# A minibinder against the DUF4219 domain-containing protein of Araneus ventricosus

Target sequence: MEIMNFARIEPLNDSNYGIWSMKIEALLDAKDLFEEVIENEEPKITENDPESVREHKAWSKKNKEAMGILVLSLTAEQAIIYKGIKKAKDIWNEIKLRFEGAVEDRKIDLMLELTSLKKSQSESIEEYLTRAQGLC

Starting minibinder: SIIDQLREFLEEVVEILVPEKPKEKSLKIFSKYAERVISFIENPQVKEKVKEVYDELFKEIEALQ

Co-folded model of the target and the binder:
Amino acid sequence: MEIMNFARIEPLNDSNYGIWSMKIEALLDAKDLFEEVIENEEPKITENDPESVREHKAWSKKNKEAMGILVLSLTAEQAIIYKGIKKAKDIWNEIKLRFEGAVEDRKIDLMLELTSLKKSQSESIEEYLTRAQGLC
Amino acid sequence: SIIDQLREFLEEVVEILVPEKPKEKSLKIFSKYAERVISFIENPQVKEKVKEVYDELFKEIEALQ
């Protein structure tokens, strides 16, 4: 099942973070993982509260599944970078920090990736964004 | 063309979601992400064409066993 889902997801690289992140988010969402282990915080274990222990155990199982999906979507070299991280949320956010860059408009990055439009070295950032917006 | 590339992207999302079950959930999640992509489109003619692609793919998912 997981291998078949990954048939349409290219491993993360320097030019596909927008596409990669949307596809991985959609997959995690479909498996009921994204909200609980990426968006929400790890639940606390409360002293003398058996329900809190059960909730954390359920979270831990979902966290391990999300970790597997994230690692499988990376190259072996990238997976080594995140090797010591135990929470899916932390891997997701670390990848976001490394690949999202300083560009403030994530929708423009996604549209550029989907259309295979790339910034030329001779054009300014403003010219590039105007050209990209005109295509969309 | 941009419409063909957007169709391919939406088709790839369908392929990611269809193995997940049940079908009603796959439709809900497909709608969520397809609508997000459509919301990024400023050109009205492109947006309308991509909405047509979305409608077509939605019906294809509905027709699955």

All structures and outcomes described here are a model's predictions, and none was measured.

## The edges of the interface

The first variant was Ile41Leu, at a binder loop residue that only grazed the target's Met111. The model expected binding to fall. Leucine actually rested more fully against Met111, so the contacts did not explain the loss, and the starting design remained the best design so far.

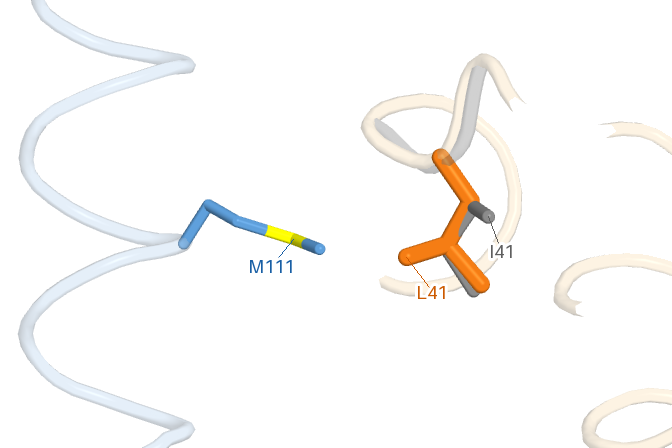
Ile41Leu beside target Met111, with the old binder laid onto the new pose, the old side chain gray, the new one orange and target residues blue. In every panel, a dashed line is a polar contact in that particular model; only those that persist from model to model count as bonds in the text.

Gln5Leu replaced a glutamine in the binder's first helix that lay against target Thr115. It brought a large decline in predicted binding. Leucine found no lasting partner, and binder Ile2 and Leu6 lost their contacts with target Thr115 and Met111. This end of the helix may have sat less well without the polar side chain.

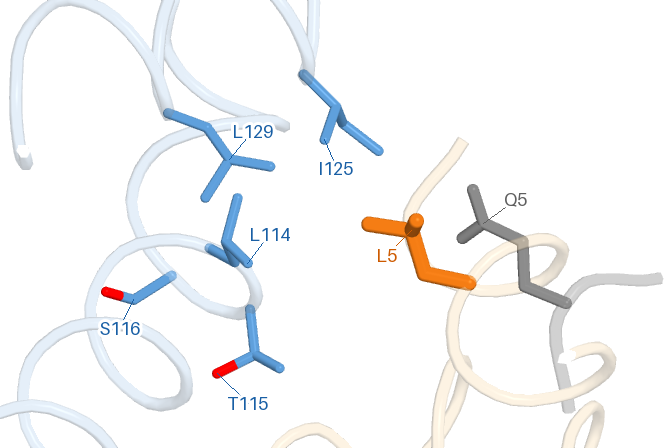
Gln5Leu with target Leu114, Thr115 and Ser116.

Glu42Trp changed a binder loop residue that brushed the target's Lys107 and Cys136. As I read the prediction, it was a heavy loss for binding. Tryptophan reached target Leu135, but binder Gln5, Leu6 and Ile16 each gave up a contact. Accommodating the bulky ring probably disturbed the first helix.

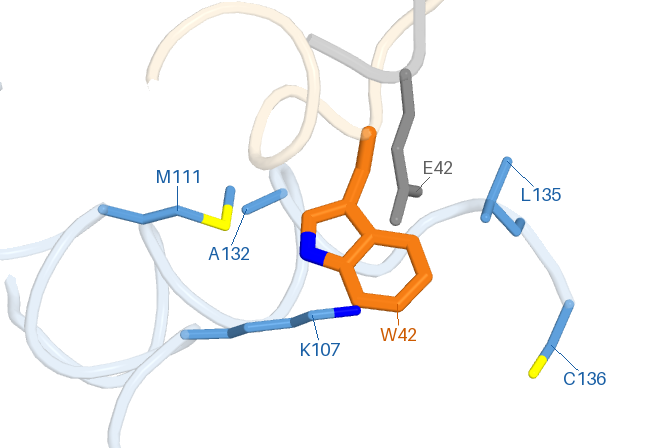
Glu42Trp with target Lys107, Leu135 and Cys136.

Binder Glu15 lay against target Arg8 and formed a salt bridge with it. Built into the starting design, Glu15Ser loosened the modelled binding. Serine hardly reached the arginine, and neighboring Ile16 lost both its contact with Arg8 and a backbone hydrogen bond to target Asn5. The long acidic side chain seemed to help hold this target loop against the binder.

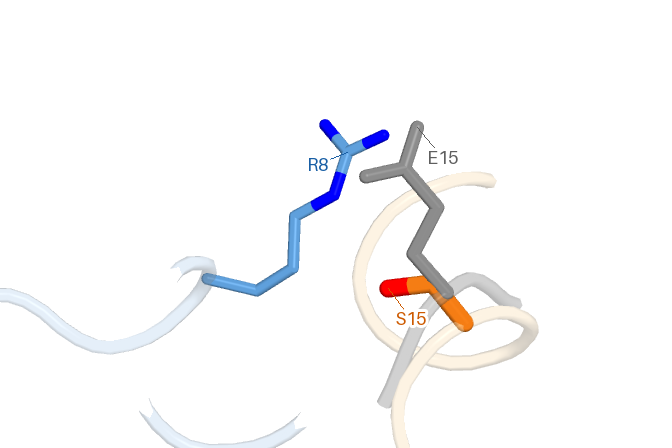
Glu15Ser with target Arg8.

## Along the target helix around Met22 and Ala30

Next came Phe9Tyr, at a binder ring nestled among the target's Ile19, Met22, Lys23 and Leu114. Predicted binding was greatly diminished. The model could not place the variant with confidence, leaving no new contacts to interpret. Tyrosine adds only a hydroxyl, and I suspect this largely nonpolar pocket had no room or hydrogen-bond partner for it.

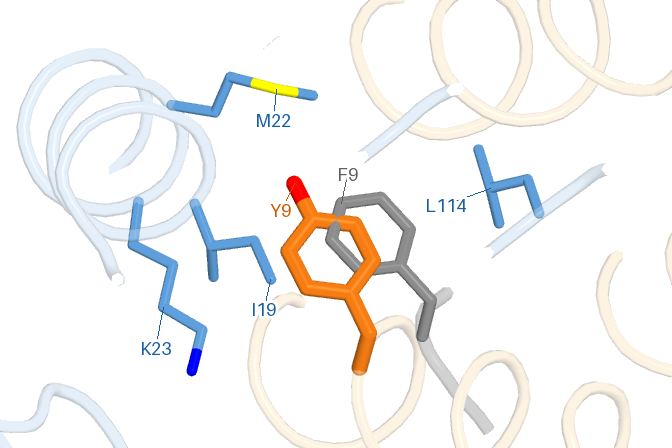
Phe9Tyr with target Ile19, Met22, Lys23 and Leu114.

Val37Ser altered a residue in the binder's second helix that rested on target Met22. It appeared highly detrimental to computed binding, and again no reliable arrangement emerged. A small polar serine would cover the methionine poorly and might also weaken the binder's own core.

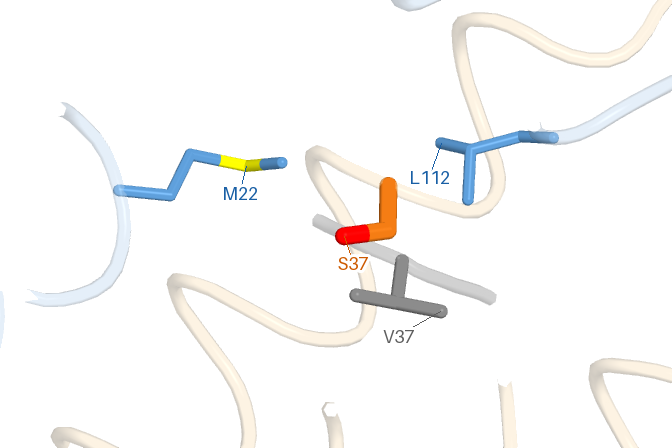
Val37Ser with target Met22 and Leu112.

Binder Glu12 lay against the target's Arg8 and Lys23, forming salt bridges with both. For Glu12Leu, the model expected binding to fall sharply. The position of the binder became uncertain. Leucine cannot pair with either positive charge, which was the likeliest reason.

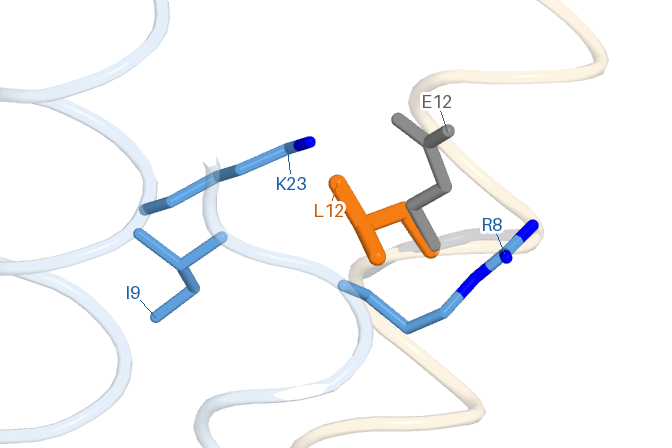
Glu12Leu, laid onto the earlier design's pose, with target Arg8, Ile9 and Lys23.

In the loop between the binder's first two helices, Lys21 donated a hydrogen bond to the backbone of target Ala30. Introducing Lys21Glu gave a decline in predicted binding. Glutamate still touched Ala30 but could not donate that bond, and binder Glu20 stopped packing against target Ala30 and Lys31. A negative charge was probably also unwelcome so near the target's Asp32.

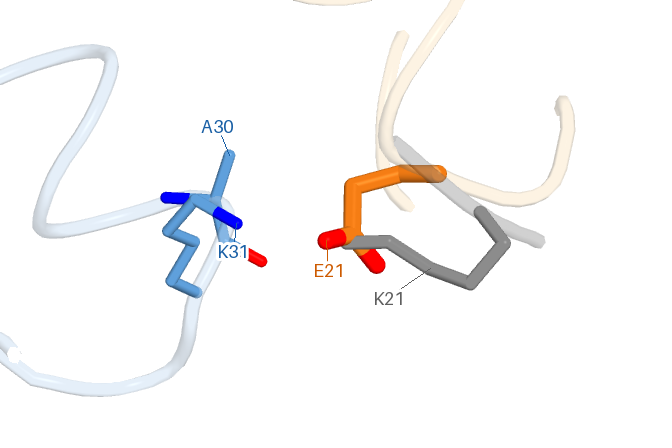
Lys21Glu with target Ala30 and Lys31.

Arg36Tyr replaced a binder arginine that lay across target Met22 and paired with Glu25. I read the prediction as a loss for binding. Tyrosine kept the Met22 contact, but the salt bridge went, as did the contacts of binder Ile2 and Leu6 with target Thr115 and Met111. Arginine probably suited the site because it offered both a nonpolar stem and a charged tip.

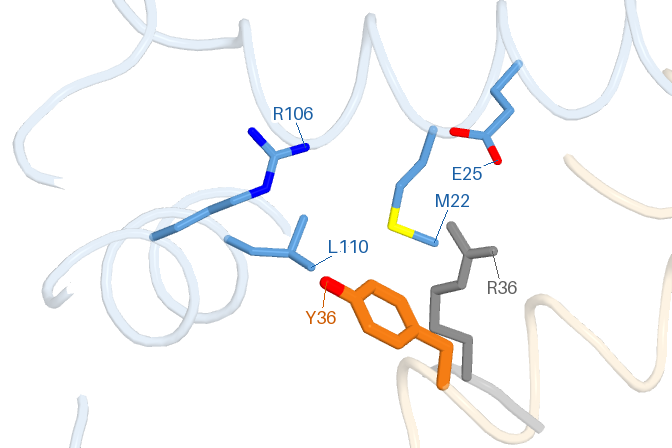
Arg36Tyr with target Met22 and Glu25.

Phe9Met returned to the binder ring enclosed by target Ile19, Met22, Lys23 and Leu114. In the starting design, still the best so far, it greatly loosened modelled binding. No dependable complex was obtained. Methionine is hydrophobic but slender and flexible, so together with the tyrosine result this suggested a pocket selective for shape.

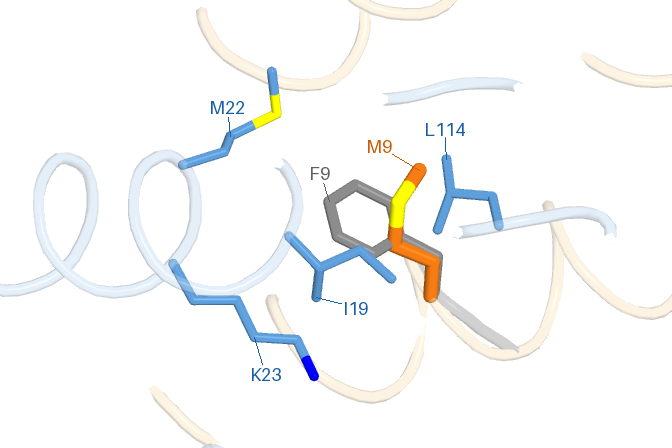
Phe9Met, laid onto the earlier design's pose, with target Ile19, Met22, Lys23 and Leu114.

## The two ends of the first helix

Leu17Ile was examined at a binder residue that touched target Ala26. Predicted binding was enhanced, and this variant became the best design so far. Isoleucine covered both Ala26 and Ala30, perhaps because its branch near the backbone fitted the shallow surface that two alanines make. Binder Lys21 also took over from Lys25 in pairing with target Asp32, Lys32 gained a salt bridge to target Glu25, and Leu6 slipped off target Met111.

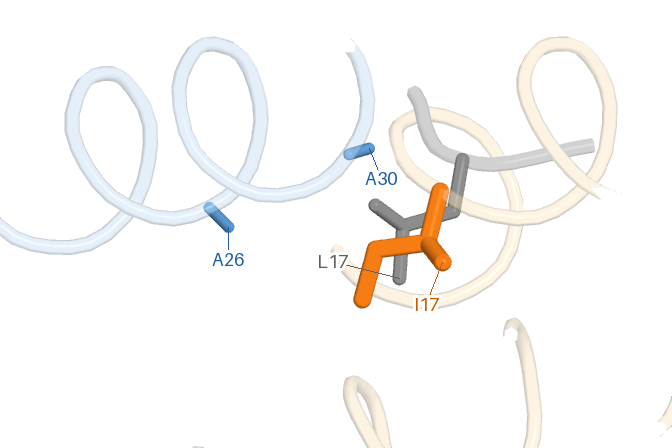
Leu17Ile with target Ala26 and Ala30.

With Ile17 in place, Ile2Leu changed the binder residue that leaned on target Thr115 at the start of the helix. It appeared inconsequential for predicted binding and was not kept. Leucine made the same contact, suggesting that this peripheral site did not distinguish the two shapes.

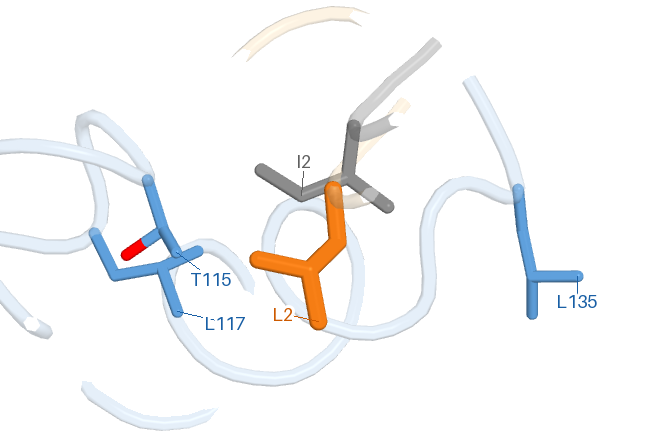
Ile2Leu with target Thr115, Leu117 and Leu135.

Binder Glu20 rested on the target's Ala30 and Lys31 and formed a salt bridge with the lysine. For Glu20His, the model expected binding to rise, and the design carrying Leu17Ile + Glu20His became the best so far. Histidine touched both residues without the salt bridge, while binder Ile16 gained target Ala26 and Ile2 left target Thr115. The ring may have covered this patch better than a carboxylate, and exposed salt bridges often contribute little, but the contacts did not settle the reason.

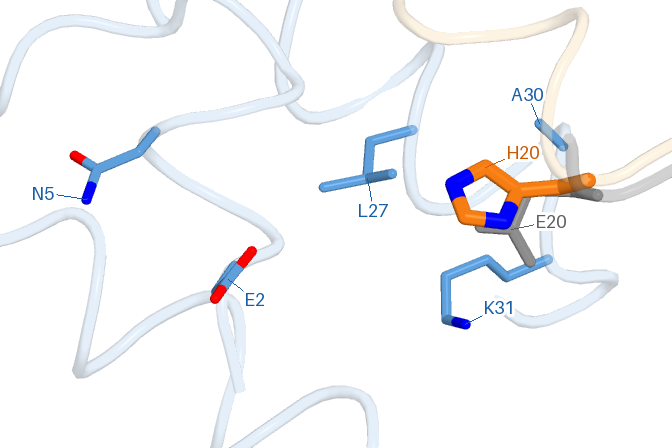
Glu20His with target Leu27, Ala30 and Lys31.

## The face of the second helix

Binder Tyr33 lay over the target's Glu25, Ala26 and Asp29 and hydrogen-bonded to both acids. Introducing Tyr33Gln produced a decline in computed binding. Glutamine kept the bond to Glu25 and touched Met22, but lost the other interactions. Binder Ile17 also left target Ala30, and Lys32 lost its salt bridge to target Asp29. Tyrosine's combination of a broad ring and a hydroxyl was apparently hard to replace.

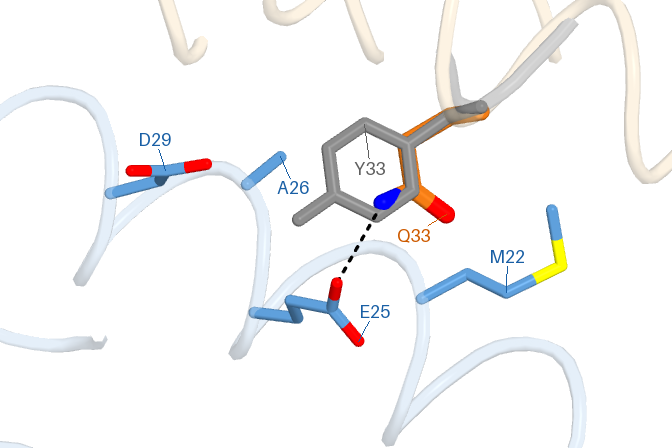
Tyr33Gln with target Met22, Glu25, Ala26 and Asp29.

Phe40Arg replaced a binder ring that sat against target Lys107 and Leu110. To my eye the prediction was a non-event for binding, and the phenylalanine stayed. Arginine retained the Leu110 contact, probably through its aliphatic stem, and binder Ile2 regained target Thr115. An aromatic ring did not seem essential here.

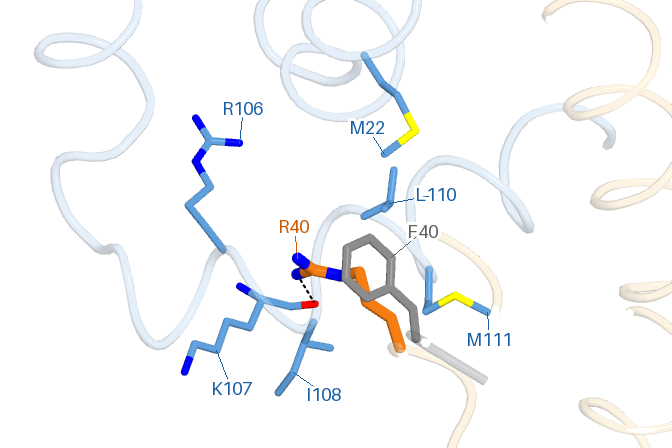
Phe40Arg with target Lys107, Leu110 and Met111.

## Along the first helix

In the best design so far, binder Leu6 only skimmed target Leu114. Leu6Gln preserved the modelled binding and was not carried forward. Glutamine settled against Leu114, binder Ile2 and Gln5 touched target Thr115, and Ile41 met target Met111. These extra peripheral contacts brought no clear predicted benefit.

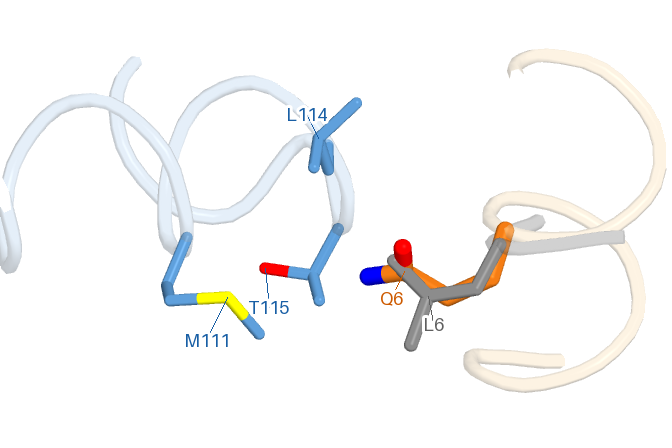
Leu6Gln with target Met111, Leu114 and Thr115.

Ile17Ala was then examined, at the binder residue spanning target Ala26 and Ala30. Predicted binding was diminished. Alanine made no persistent contact, and the binder shifted on the target. With leucine reaching one target alanine and isoleucine both, the three side chains fared in the order of how well they covered this patch, which was probably the explanation.

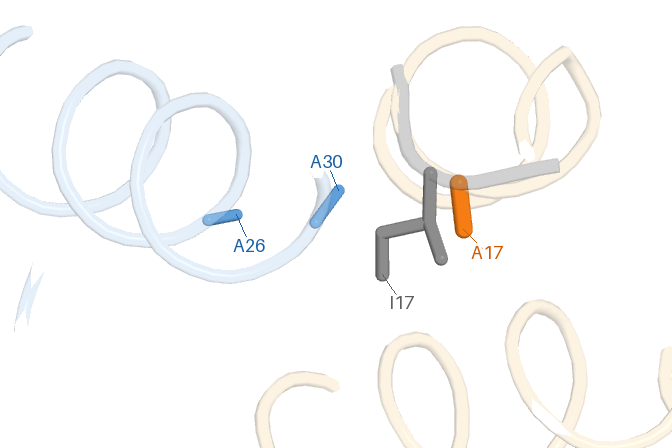
Ile17Ala with target Ala26 and Ala30.

Phe9Asp put an acid in place of the binder ring lodged among target Ile19, Met22, Lys23 and Leu114. It appeared severely detrimental to predicted binding, and the model found no convincing placement. Despite the nearby lysine, aspartate would leave the pocket underfilled and set a charge among nonpolar groups. Like tyrosine and methionine, it presumably lacked phenylalanine's combination of shape and hydrophobicity.

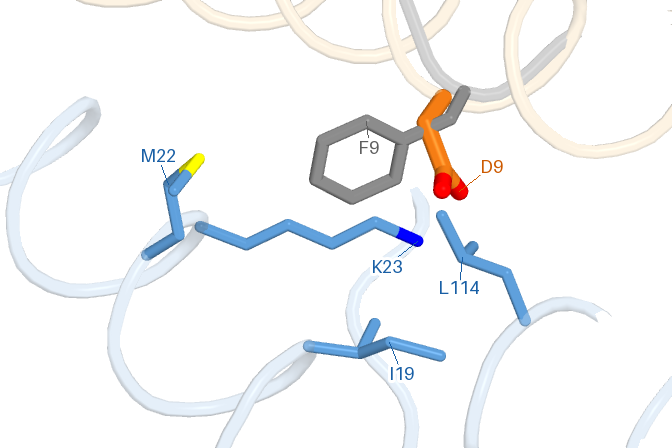
Phe9Asp, laid onto the earlier design's pose, with target Ile19, Met22, Lys23 and Leu114.

Binder Glu8 had no regular partner on the target. For Glu8Gln, the model expected binding to hold, and the substitution was not kept. Glutamine only brushed target Arg8, while binder Gln5 picked up target Thr115. The charge at position 8 seemed to matter little, unlike those at 12 and 15.

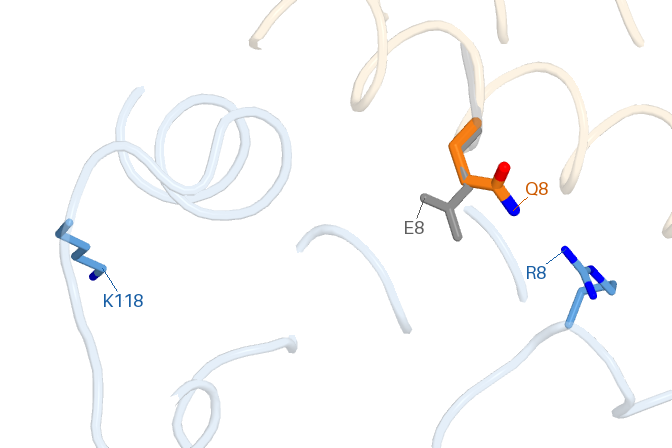
Glu8Gln with target Arg8 and Lys118.

## The interface as a whole

The best design overall carried Leu17Ile + Glu20His. It was predicted to bind better than the starting design, and its interface was modelled with confidence.

Final minibinder: SIIDQLREFLEEVVEIIVPHKPKEKSLKIFSKYAERVISFIENPQVKEKVKEVYDELFKEIEALQ

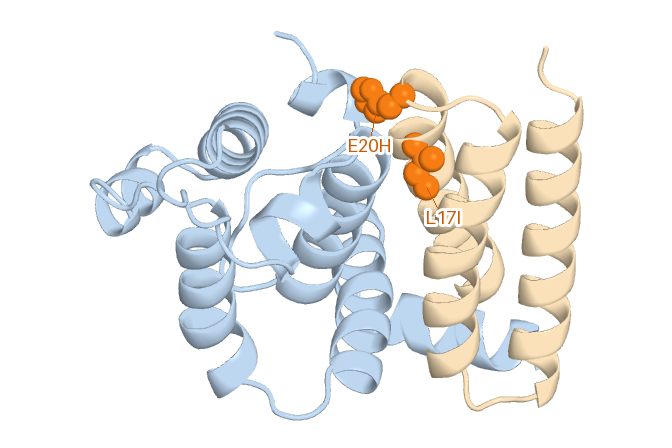
The final complex, with the target pale blue, the binder pale orange and the side chains of binder Ile17 and His20 as orange spheres.

The predictions favored a binder with well-fitted nonpolar side chains along the target helix from Ile19 to Lys31. Binder position 9 called for phenylalanine in the pocket formed by target Ile19, Met22, Lys23 and Leu114, with valine at 37 against target Met22. Isoleucine was the best of the residues tried at 17, over target Ala26 and Ala30, and histidine was preferred to glutamate at 20, beside target Lys31.

Around that core, the model favored complementary polar groups. These were glutamates at binder positions 12 and 15 for target Lys23 and Arg8, lysine at 21 near target Ala30 and Asp32, and tyrosine at 33 and arginine at 36 facing the acidic patch of target Glu25 and Asp29.

The predictions argued against replacing Phe9, shrinking the side chains at 17 or 37, and removing those polar partners. They also disfavored leucine at 5 or 41 and tryptophan at 42, even though the last two added packing of their own. Binder positions 2, 6, 8 and 40 each tolerated the one substitution tried, with no clear predicted gain.